# A nanobody at the edge of a peptidase strand

A phenylalanine sat on an exposed strand of the target, between an arginine and a methionine, with its backbone free to pair with another chain. The target was a peptidase S24/S26A/S26B/S26C domain-containing protein from Pseudomonadota, possibly just one domain of it. Every structure and outcome we will look at was computed rather than measured.

The target sequence: MELAKTVADMLTTPERPIDAAAIRFMTMQGDSMGPEIRPGDKIAVNLADCTPSPPGLFVLWDGLENIVCRLEFIHSDGKPIVNVSFANPAYSSRLVPLAECEITGRIVGRWVRTA

The starting nanobody: QVQLVESGGGLVQPGGSLRLSCAASGSISGDSLMGWYRQAPGKQRELVAHILNDGSSNYADSVKGRFTISRDNAKNTVYLQMNSLKPEDTAVYYCNEKSFDSDDDEITLRGLRRSWGQGTQVTVSS

This is the structural model for those sequences.
């Protein structure tokens, strides 16, 4: 919890407050967010923030596993729709109804190994 | 694996009080973050309050001082005491549980599980 408190304090804003109790860290697996987030990079997730607006990076349950992706709320014409996309162009984006998106949390920080 | 059942919603006048309950059943191992979210018609779901196994809790600014979250670990039940209710508190309230494969702040993607309740309607109207 000490690291989570430090990260929450550094990143919290009045517009998007962050509670340390909801912050967890994990290691990126797979290449779907390459080169933006590479396998082995550390990411911080706010597990309380399950809303895809504003657009950003999230942990999403796809029915088989938790994945890291970009979510963008496209429009709210009747049923809200979310674009699920990836930084790696080898991975196809898709449109999913918001009610079918199991959003686990918003990524609020990432650490990129430069050495 | 975890099933969540909310209760305690209803119709109340402004200034009134309600107490929501969320009973968790099924297998829970390790630490968990339980909380309440709400969704008004045409709005996105928002966090109201959450609480860890050790009782550490936090609240959305809009409910601080009016709402209190508490947890009875022996009953696997989380409560939301809602006082001084306002019309803008009208929403469907959902219980959420997230469970982890570790007690520390580093977890794995595979070990992270989540469950939602079906929701309970709270209506604040004169």
């Amino acid at each position: 919890m000490e690291l989570a408190k430090t990260v929450a304090d550094m990143l919290t804003t009045p517009e998007r407050p962050i509670d340390a109790a909801a912050i967890r860290f994990m290691t990126m697996q797979g290449d779907s967010m390459g080169p933006e987030i590479r396998p082995g990079d550390k990411i911080a997730v706010n597990l309380a923030d399950c809303t895809p607006s504003p657009p950003g990076l999230f942990v999403l349950w796809d029915g088989l596993e938790n994945i890291v992706c970009r979510l963008e709320f496209i429009h709210s014409d009747g049923k809200p729709i979310v674009n699920v996309s990836f930084a790696n162009p080898a991975y196809s984006s898709r449109l999913v109804p918001l009610a079918e998106c199991e959003i686990t949390g918003r990524i609020v920080g990432r650490w990129v190994r430069t050495a | 694996q975890v099933q969540l059942v909310e209760s305690g919603g209803g119709l109340v006048q402004p200034g009134g009080s309600l107490r929501l309950s969320c009973a968790a059943s099924g297998s829970i191992s390790g630490d968990s973050l339980m909380g309440w979210y709400r969704q008004a018609p045409g709005k996105q779901r928002e966090l109201v309050a959450h609480i860890l196994n050790d009782g550490s809790s936090n609240y959305a600014d809009s409910v601080k001082g009016r709402f209190t979250i508490s947890r009875d670990n022996a009953k696997n039940t989380v409560y939301l005491q809602m006082n001084s209710l306002k019309p803008e508190d009208t929403a469907v309230y959902y219980c959420n549980e997230k469970s982890f494969d570790s007690d520390d702040d580093e977890i794995t993607l595979r070990g992270l599980r989540r469950s939602w309740g079906q929701g309970t309607q709270v209506t604040v109207s004169s």

Numbering ran sequentially along each chain, with no antibody scheme. The nanobody's CDR3 paired with that phenylalanine, target Phe25, while CDR2 met target Asp19 and the framework met target Ala48 and Thr51. Each candidate carried mutations made on the incumbent, the best design so far, and was compared with it.

## CDR3 and the flanking loops

Predicted affinity after Glu106Asp and Leu112Phe, both in CDR3, was reduced. Glu106 had formed a salt bridge with target Lys42, and Leu112 had rested against target Leu47 and Thr104. A shorter acid may have fallen short, or the ring may have been too bulky, but no reliable pose emerged to tell us.

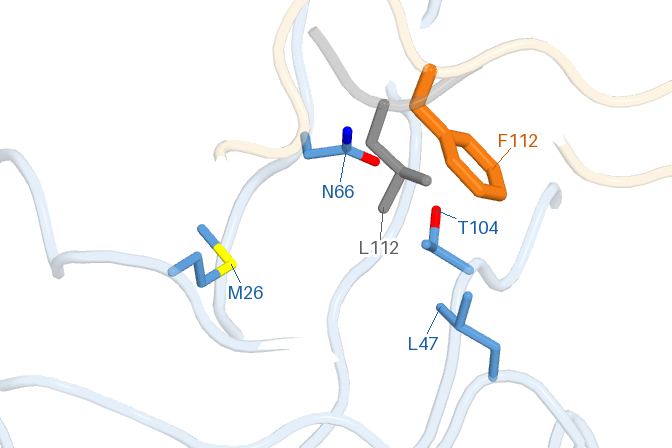
Leu112Phe beside target Met26, Leu47, Asn66 and Thr104, with the old side chain gray, the new one orange and target residues blue. The close-ups each come from a single predicted structure, whose polar contacts are dashed; only those that persist from model to model count as bonds in the text.

For His50Arg in CDR2, with Leu109Val and Leu112Glu in CDR3, the prediction was much weaker binding, and the pose was uncertain. His50 had hydrogen-bonded to target Asp19, and Leu109 had nestled against target Met26, Val59 and Asn66. Shortening one leucine and putting a charge in place of the other plausibly spoiled a largely hydrophobic fit.

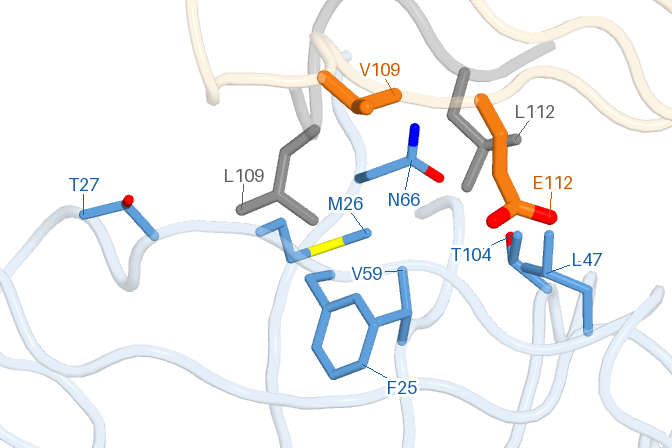
Leu109Val and Leu112Glu, laid onto the earlier design's pose, near target Met26, Leu47, Val59 and Thr104.

Modelled binding went down with Asn58His in CDR2 plus Asp104Asn and Leu109Ala in CDR3. His58 touched target Asp19 without the asparagine's hydrogen bond, and binder position 104 lost its faint contact with target Arg24. Ala109 held target Asn66 through the backbone and touched Glu65, but gave up Met26 and Val59, a likely cost. Framework Tyr37 also stopped packing against target Ala48.

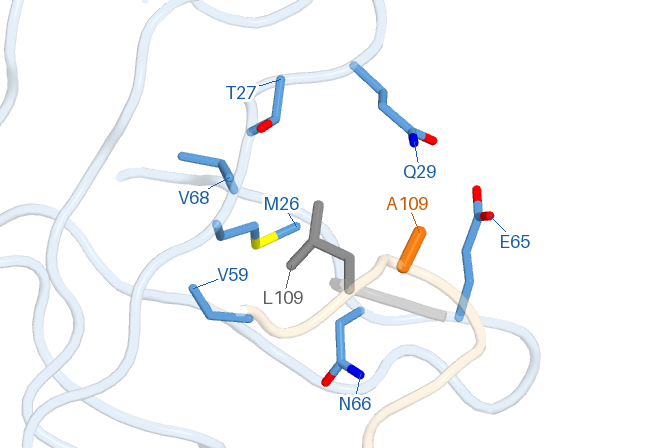
Leu109Ala among target Met26, Val59, Glu65 and Asn66.

## Along the Arg24–Phe25 strand

Predicted binding by the variant with Asp31Glu in CDR1 and Asp105Val in CDR3 surpassed the incumbent's. Asp31 had only grazed target Arg24, whereas the longer glutamate reached it for a salt bridge. Val105 dropped the aspartate's hydrogen bonds to the backbone of target Met1 and Ala4, but still lay against Met1 and paired with Phe25, nonpolar company that probably suited it. Either mutation could have helped, and both were carried forward.

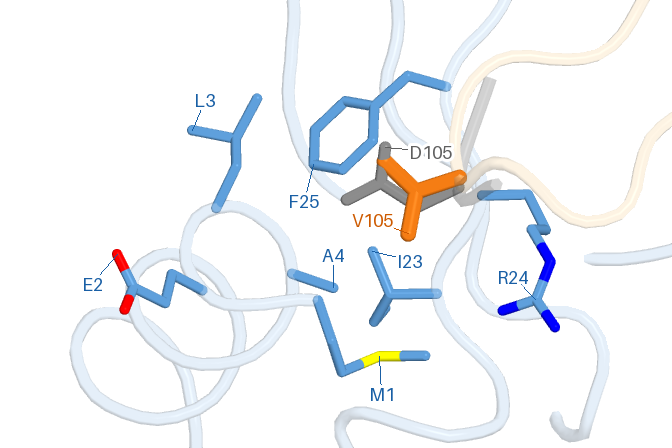
Asp105Val beside target Met1, Ala4 and Phe25.

With Phe100Tyr, Leu109Val and Gly111Ala installed in CDR3, the nanobody was expected to be a far inferior binder, and it could not be placed reliably. Phe100 had lain against target Arg24 and Leu47, and Leu109 against Met26, Val59 and now Val68. Gly111 had made no lasting contact, though a glycine can let a loop turn tightly. The three effects could not be separated.

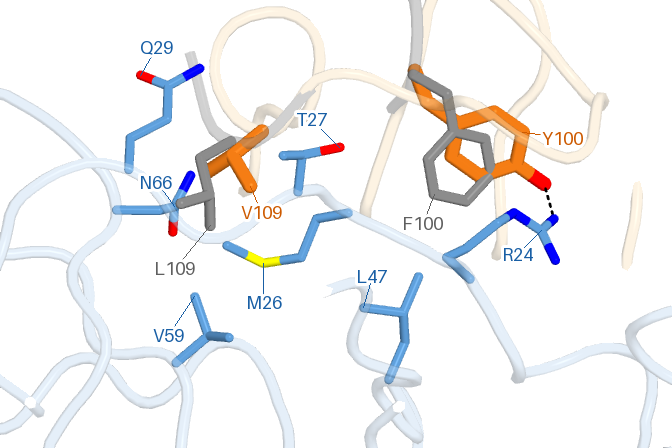
Leu109Val and Phe100Tyr near target Arg24, Met26, Leu47 and Val59.

Computed affinity after Leu33Val in CDR1, with Glu106Leu and Arg114Gly in CDR3, fell sharply, leaving no trustworthy pose. Leu33 had touched target Ala22, while Glu106 and Arg114 had formed salt bridges with target Lys42 and Glu102. Removing those charges, and leaving no side chain at 114, may have been too much.

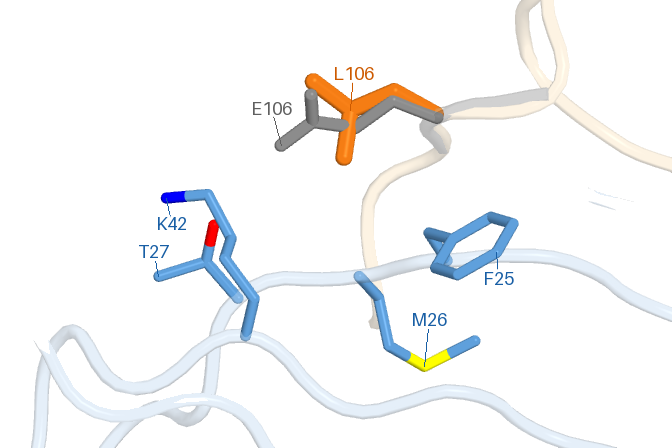
Glu106Leu near target Phe25, Thr27 and Lys42.

## Around Leu47 and the Ala21 helix

The prediction for Leu52His in CDR2 and Lys98Arg in CDR3 was greatly weakened binding, with the pose in doubt. Leu52 had covered target Ala21. Lys98 had run between target Leu47 and Thr104, hydrogen-bonding to the Leu47 backbone. Arginine kept the charge, but its broad tip may not have fitted, and histidine offered the alanine a more polar partner.

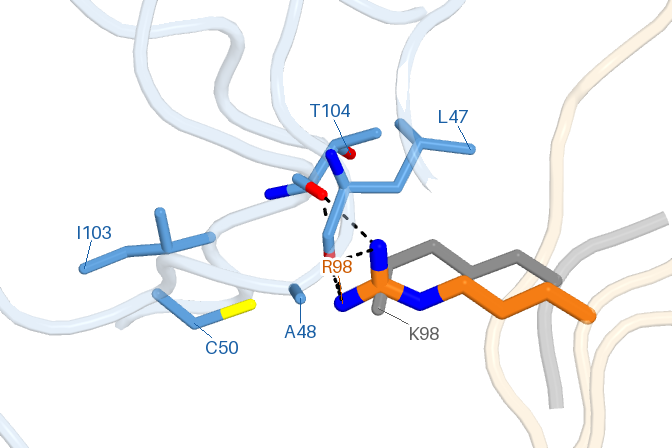
Lys98Arg near target Leu47, Ala48 and Thr104.

Expected binding dropped steeply with Glu31Gln, Leu52Arg and Leu112Ile, one mutation in each CDR. Glutamine could not form a salt bridge with target Arg24, arginine brought charge to where leucine had met target Ala21, and isoleucine changed the shape presented to target Leu47 and Thr104. Without a dependable pose, all three remained suspects.

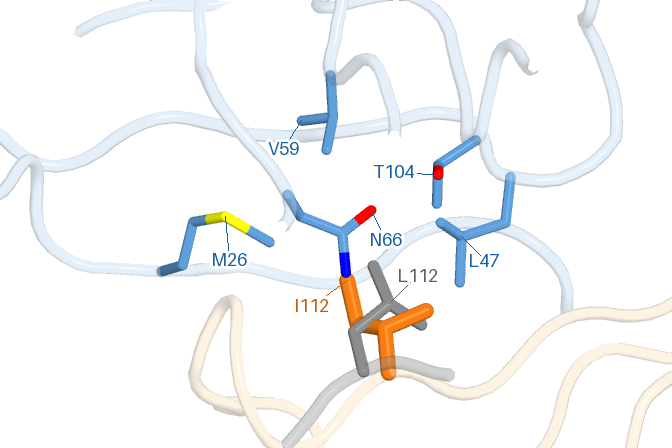
Leu112Ile near target Met26, Leu47, Asn66 and Thr104.

## From Met1 to the Glu102–Thr104 patch

Modelled binding by the Asn58His, Val105Leu and Arg114Met variant exceeded the incumbent's, and it took over. His58 touched target Asp19, as the asparagine had. The longer Leu105 added target Ala4 to its contacts with Met1 and Phe25. Met114 traded the arginine's salt bridge with target Glu102 and contact with Trp61 for packing along Glu102, Ile103 and Thr104. Elsewhere, binder Glu106 gained a hydrogen bond to target Thr27, and binder Tyr37 left target Cys50. Better nonpolar coverage was a plausible explanation, though no single mutation could claim the gain.

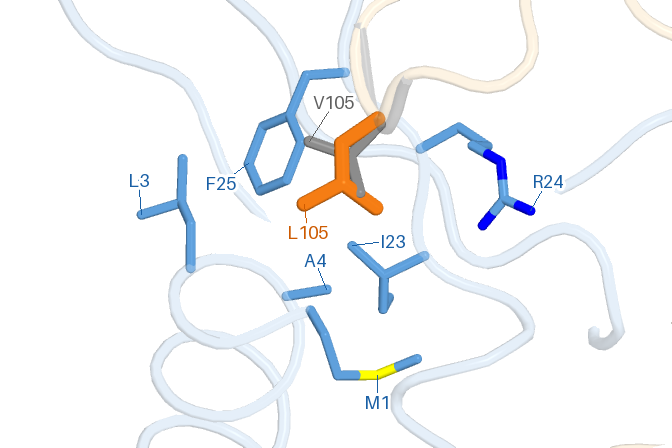
Val105Leu beside target Met1, Ala4 and Phe25.

With Leu105Asp, Ile107Leu and Met114Ile in CDR3, the nanobody was predicted to be much poorer, and its placement was unresolved. Aspartate returned a charge to the spot beside target Met1 and Phe25. Ile107 had paired with Phe25 and leaned on target Arg24 and Met26, and leucine generally favors strands less. Isoleucine may also have lacked methionine's reach along target Glu102 to Thr104.

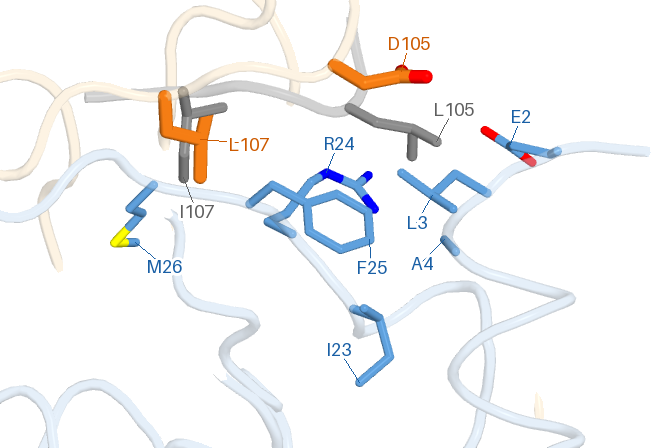
Leu105Asp and Ile107Leu along target Ala4, Arg24, Phe25 and Met26.

Predicted affinity after His58Asn and Met114Ile was heavily reduced, with no credible pose. Asparagine had already faced target Asp19 in earlier incumbents, so suspicion fell more on Ile114. Branching close to its backbone, it might not lie along the target as the flexible methionine had.

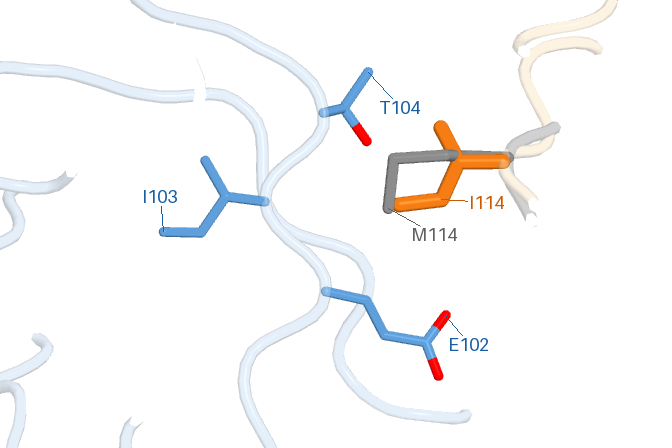
Met114Ile beside target Glu102, Ile103 and Thr104.

## Across CDR2 and CDR3

For Ser56Leu alone, in CDR2, predicted binding was essentially unchanged, and the incumbent stayed. Serine had made no persistent contact, while leucine reached target Ala21. Binder Leu105 meanwhile exchanged target Ala4 for Arg24. Touching one small alanine apparently added little.

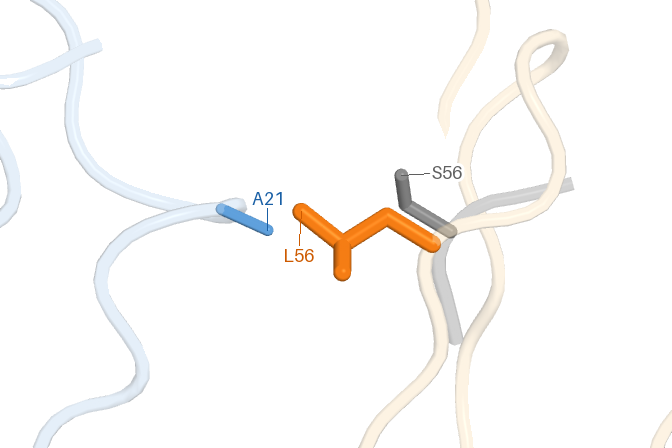
Ser56Leu beside target Ala21.

Computed binding went far down with Ser102Pro, Leu112Phe and Met114Val in CDR3, and the pose was unreliable. Ser102 had no regular target partner, but proline could have constrained the loop. Phenylalanine added bulk where Leu112 had met target Thr104, and valine shortened the side chain that had spanned target Glu102 to Thr104.

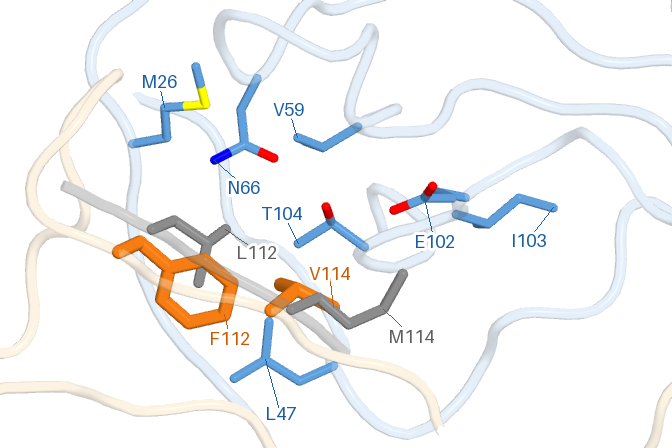
Leu112Phe and Met114Val near target Leu47, Asn66, Glu102 and Thr104.

Predicted binding by the Phe100Tyr variant surpassed the incumbent's, and the mutation was kept. This CDR3 ring lay against target Arg24 and Leu47 as before, with no hydrogen bond seen from its new hydroxyl. Binder Leu105 gained target Arg24, while binder Leu33 lost target Ala22. The contacts did not explain the gain well. Still, the result suggested that this mutation's earlier loss owed more to its companions, Leu109Val and Gly111Ala.

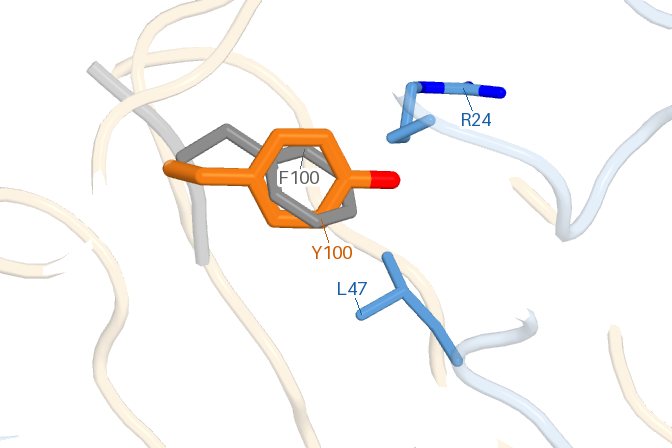
Phe100Tyr against target Arg24 and Leu47.

With Leu109Val and Met114Gln in CDR3, the nanobody was modelled as a far inferior binder. Val109 kept the leucine's partners, and Gln114 hydrogen-bonded to the backbone of target Ile103 but packed only against Thr104. Binder residues 107 and 109 paired with target Thr27, binder Thr108 bonded to target Gln29, and binder Leu33 regained target Ala22. However, binder Leu105 lost target Met1, Arg24 and its backbone pairing with Phe25. The loop seemed to have shifted, and the new hydrogen bonds apparently did not compensate.

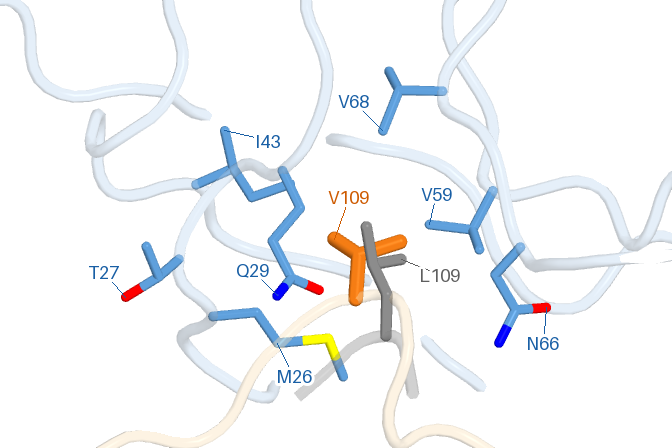
Leu109Val among target Met26, Thr27, Val59, Asn66 and Val68.

## The whole interface

The best design carried Asp31Glu, Asn58His, Phe100Tyr, Asp105Leu and Arg114Met. It was predicted to bind far better than the starting nanobody, with moderate confidence in its interface.

Its sequence: QVQLVESGGGLVQPGGSLRLSCAASGSISGESLMGWYRQAPGKQRELVAHILNDGSSHYADSVKGRFTISRDNAKNTVYLQMNSLKPEDTAVYYCNEKSYDSDDLEITLRGLRMSWGQGTQVTVSS

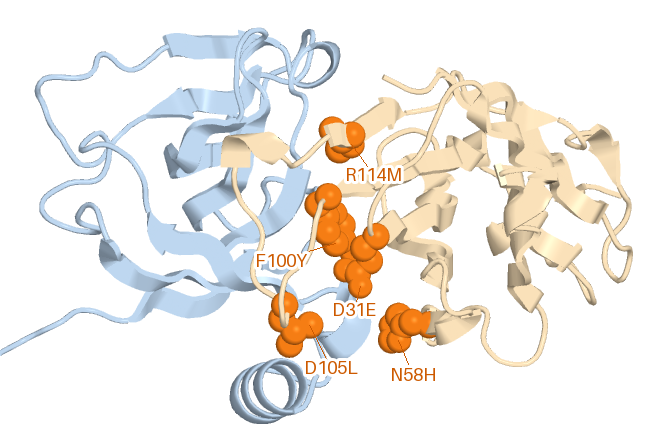
The final complex, with the target pale blue, the binder pale orange and side chains that differ from the start as orange spheres.

So what did this target want? The predictions favored a CDR3 paired with the backbone of target Phe25 and lined with nonpolar side chains: Leu105 toward target Met1 and Ala4, Ile107 and Leu109 around target Met26, Leu112 by target Leu47, and a flexible Met114 along target Glu102 to Thr104. They preferred tyrosine to phenylalanine at binder position 100, the only gain traced to a single mutation.

Around that core, the favored designs had glutamates at 31 and 106, long enough to reach target Arg24 and Lys42, along with Lys98 at the target's Leu47 backbone and histidines at 50 and 58 by target Asp19. The framework held target Ala48 and Thr51 and was never varied.

The predictions argued against shortening Leu109, replacing Leu112 or Glu106, putting polar residues at 52, returning charge to 105, and using glycine, glutamine, valine or isoleucine at 114. Those warnings all came from combined mutations, often without a reliable pose, so each remained an inference.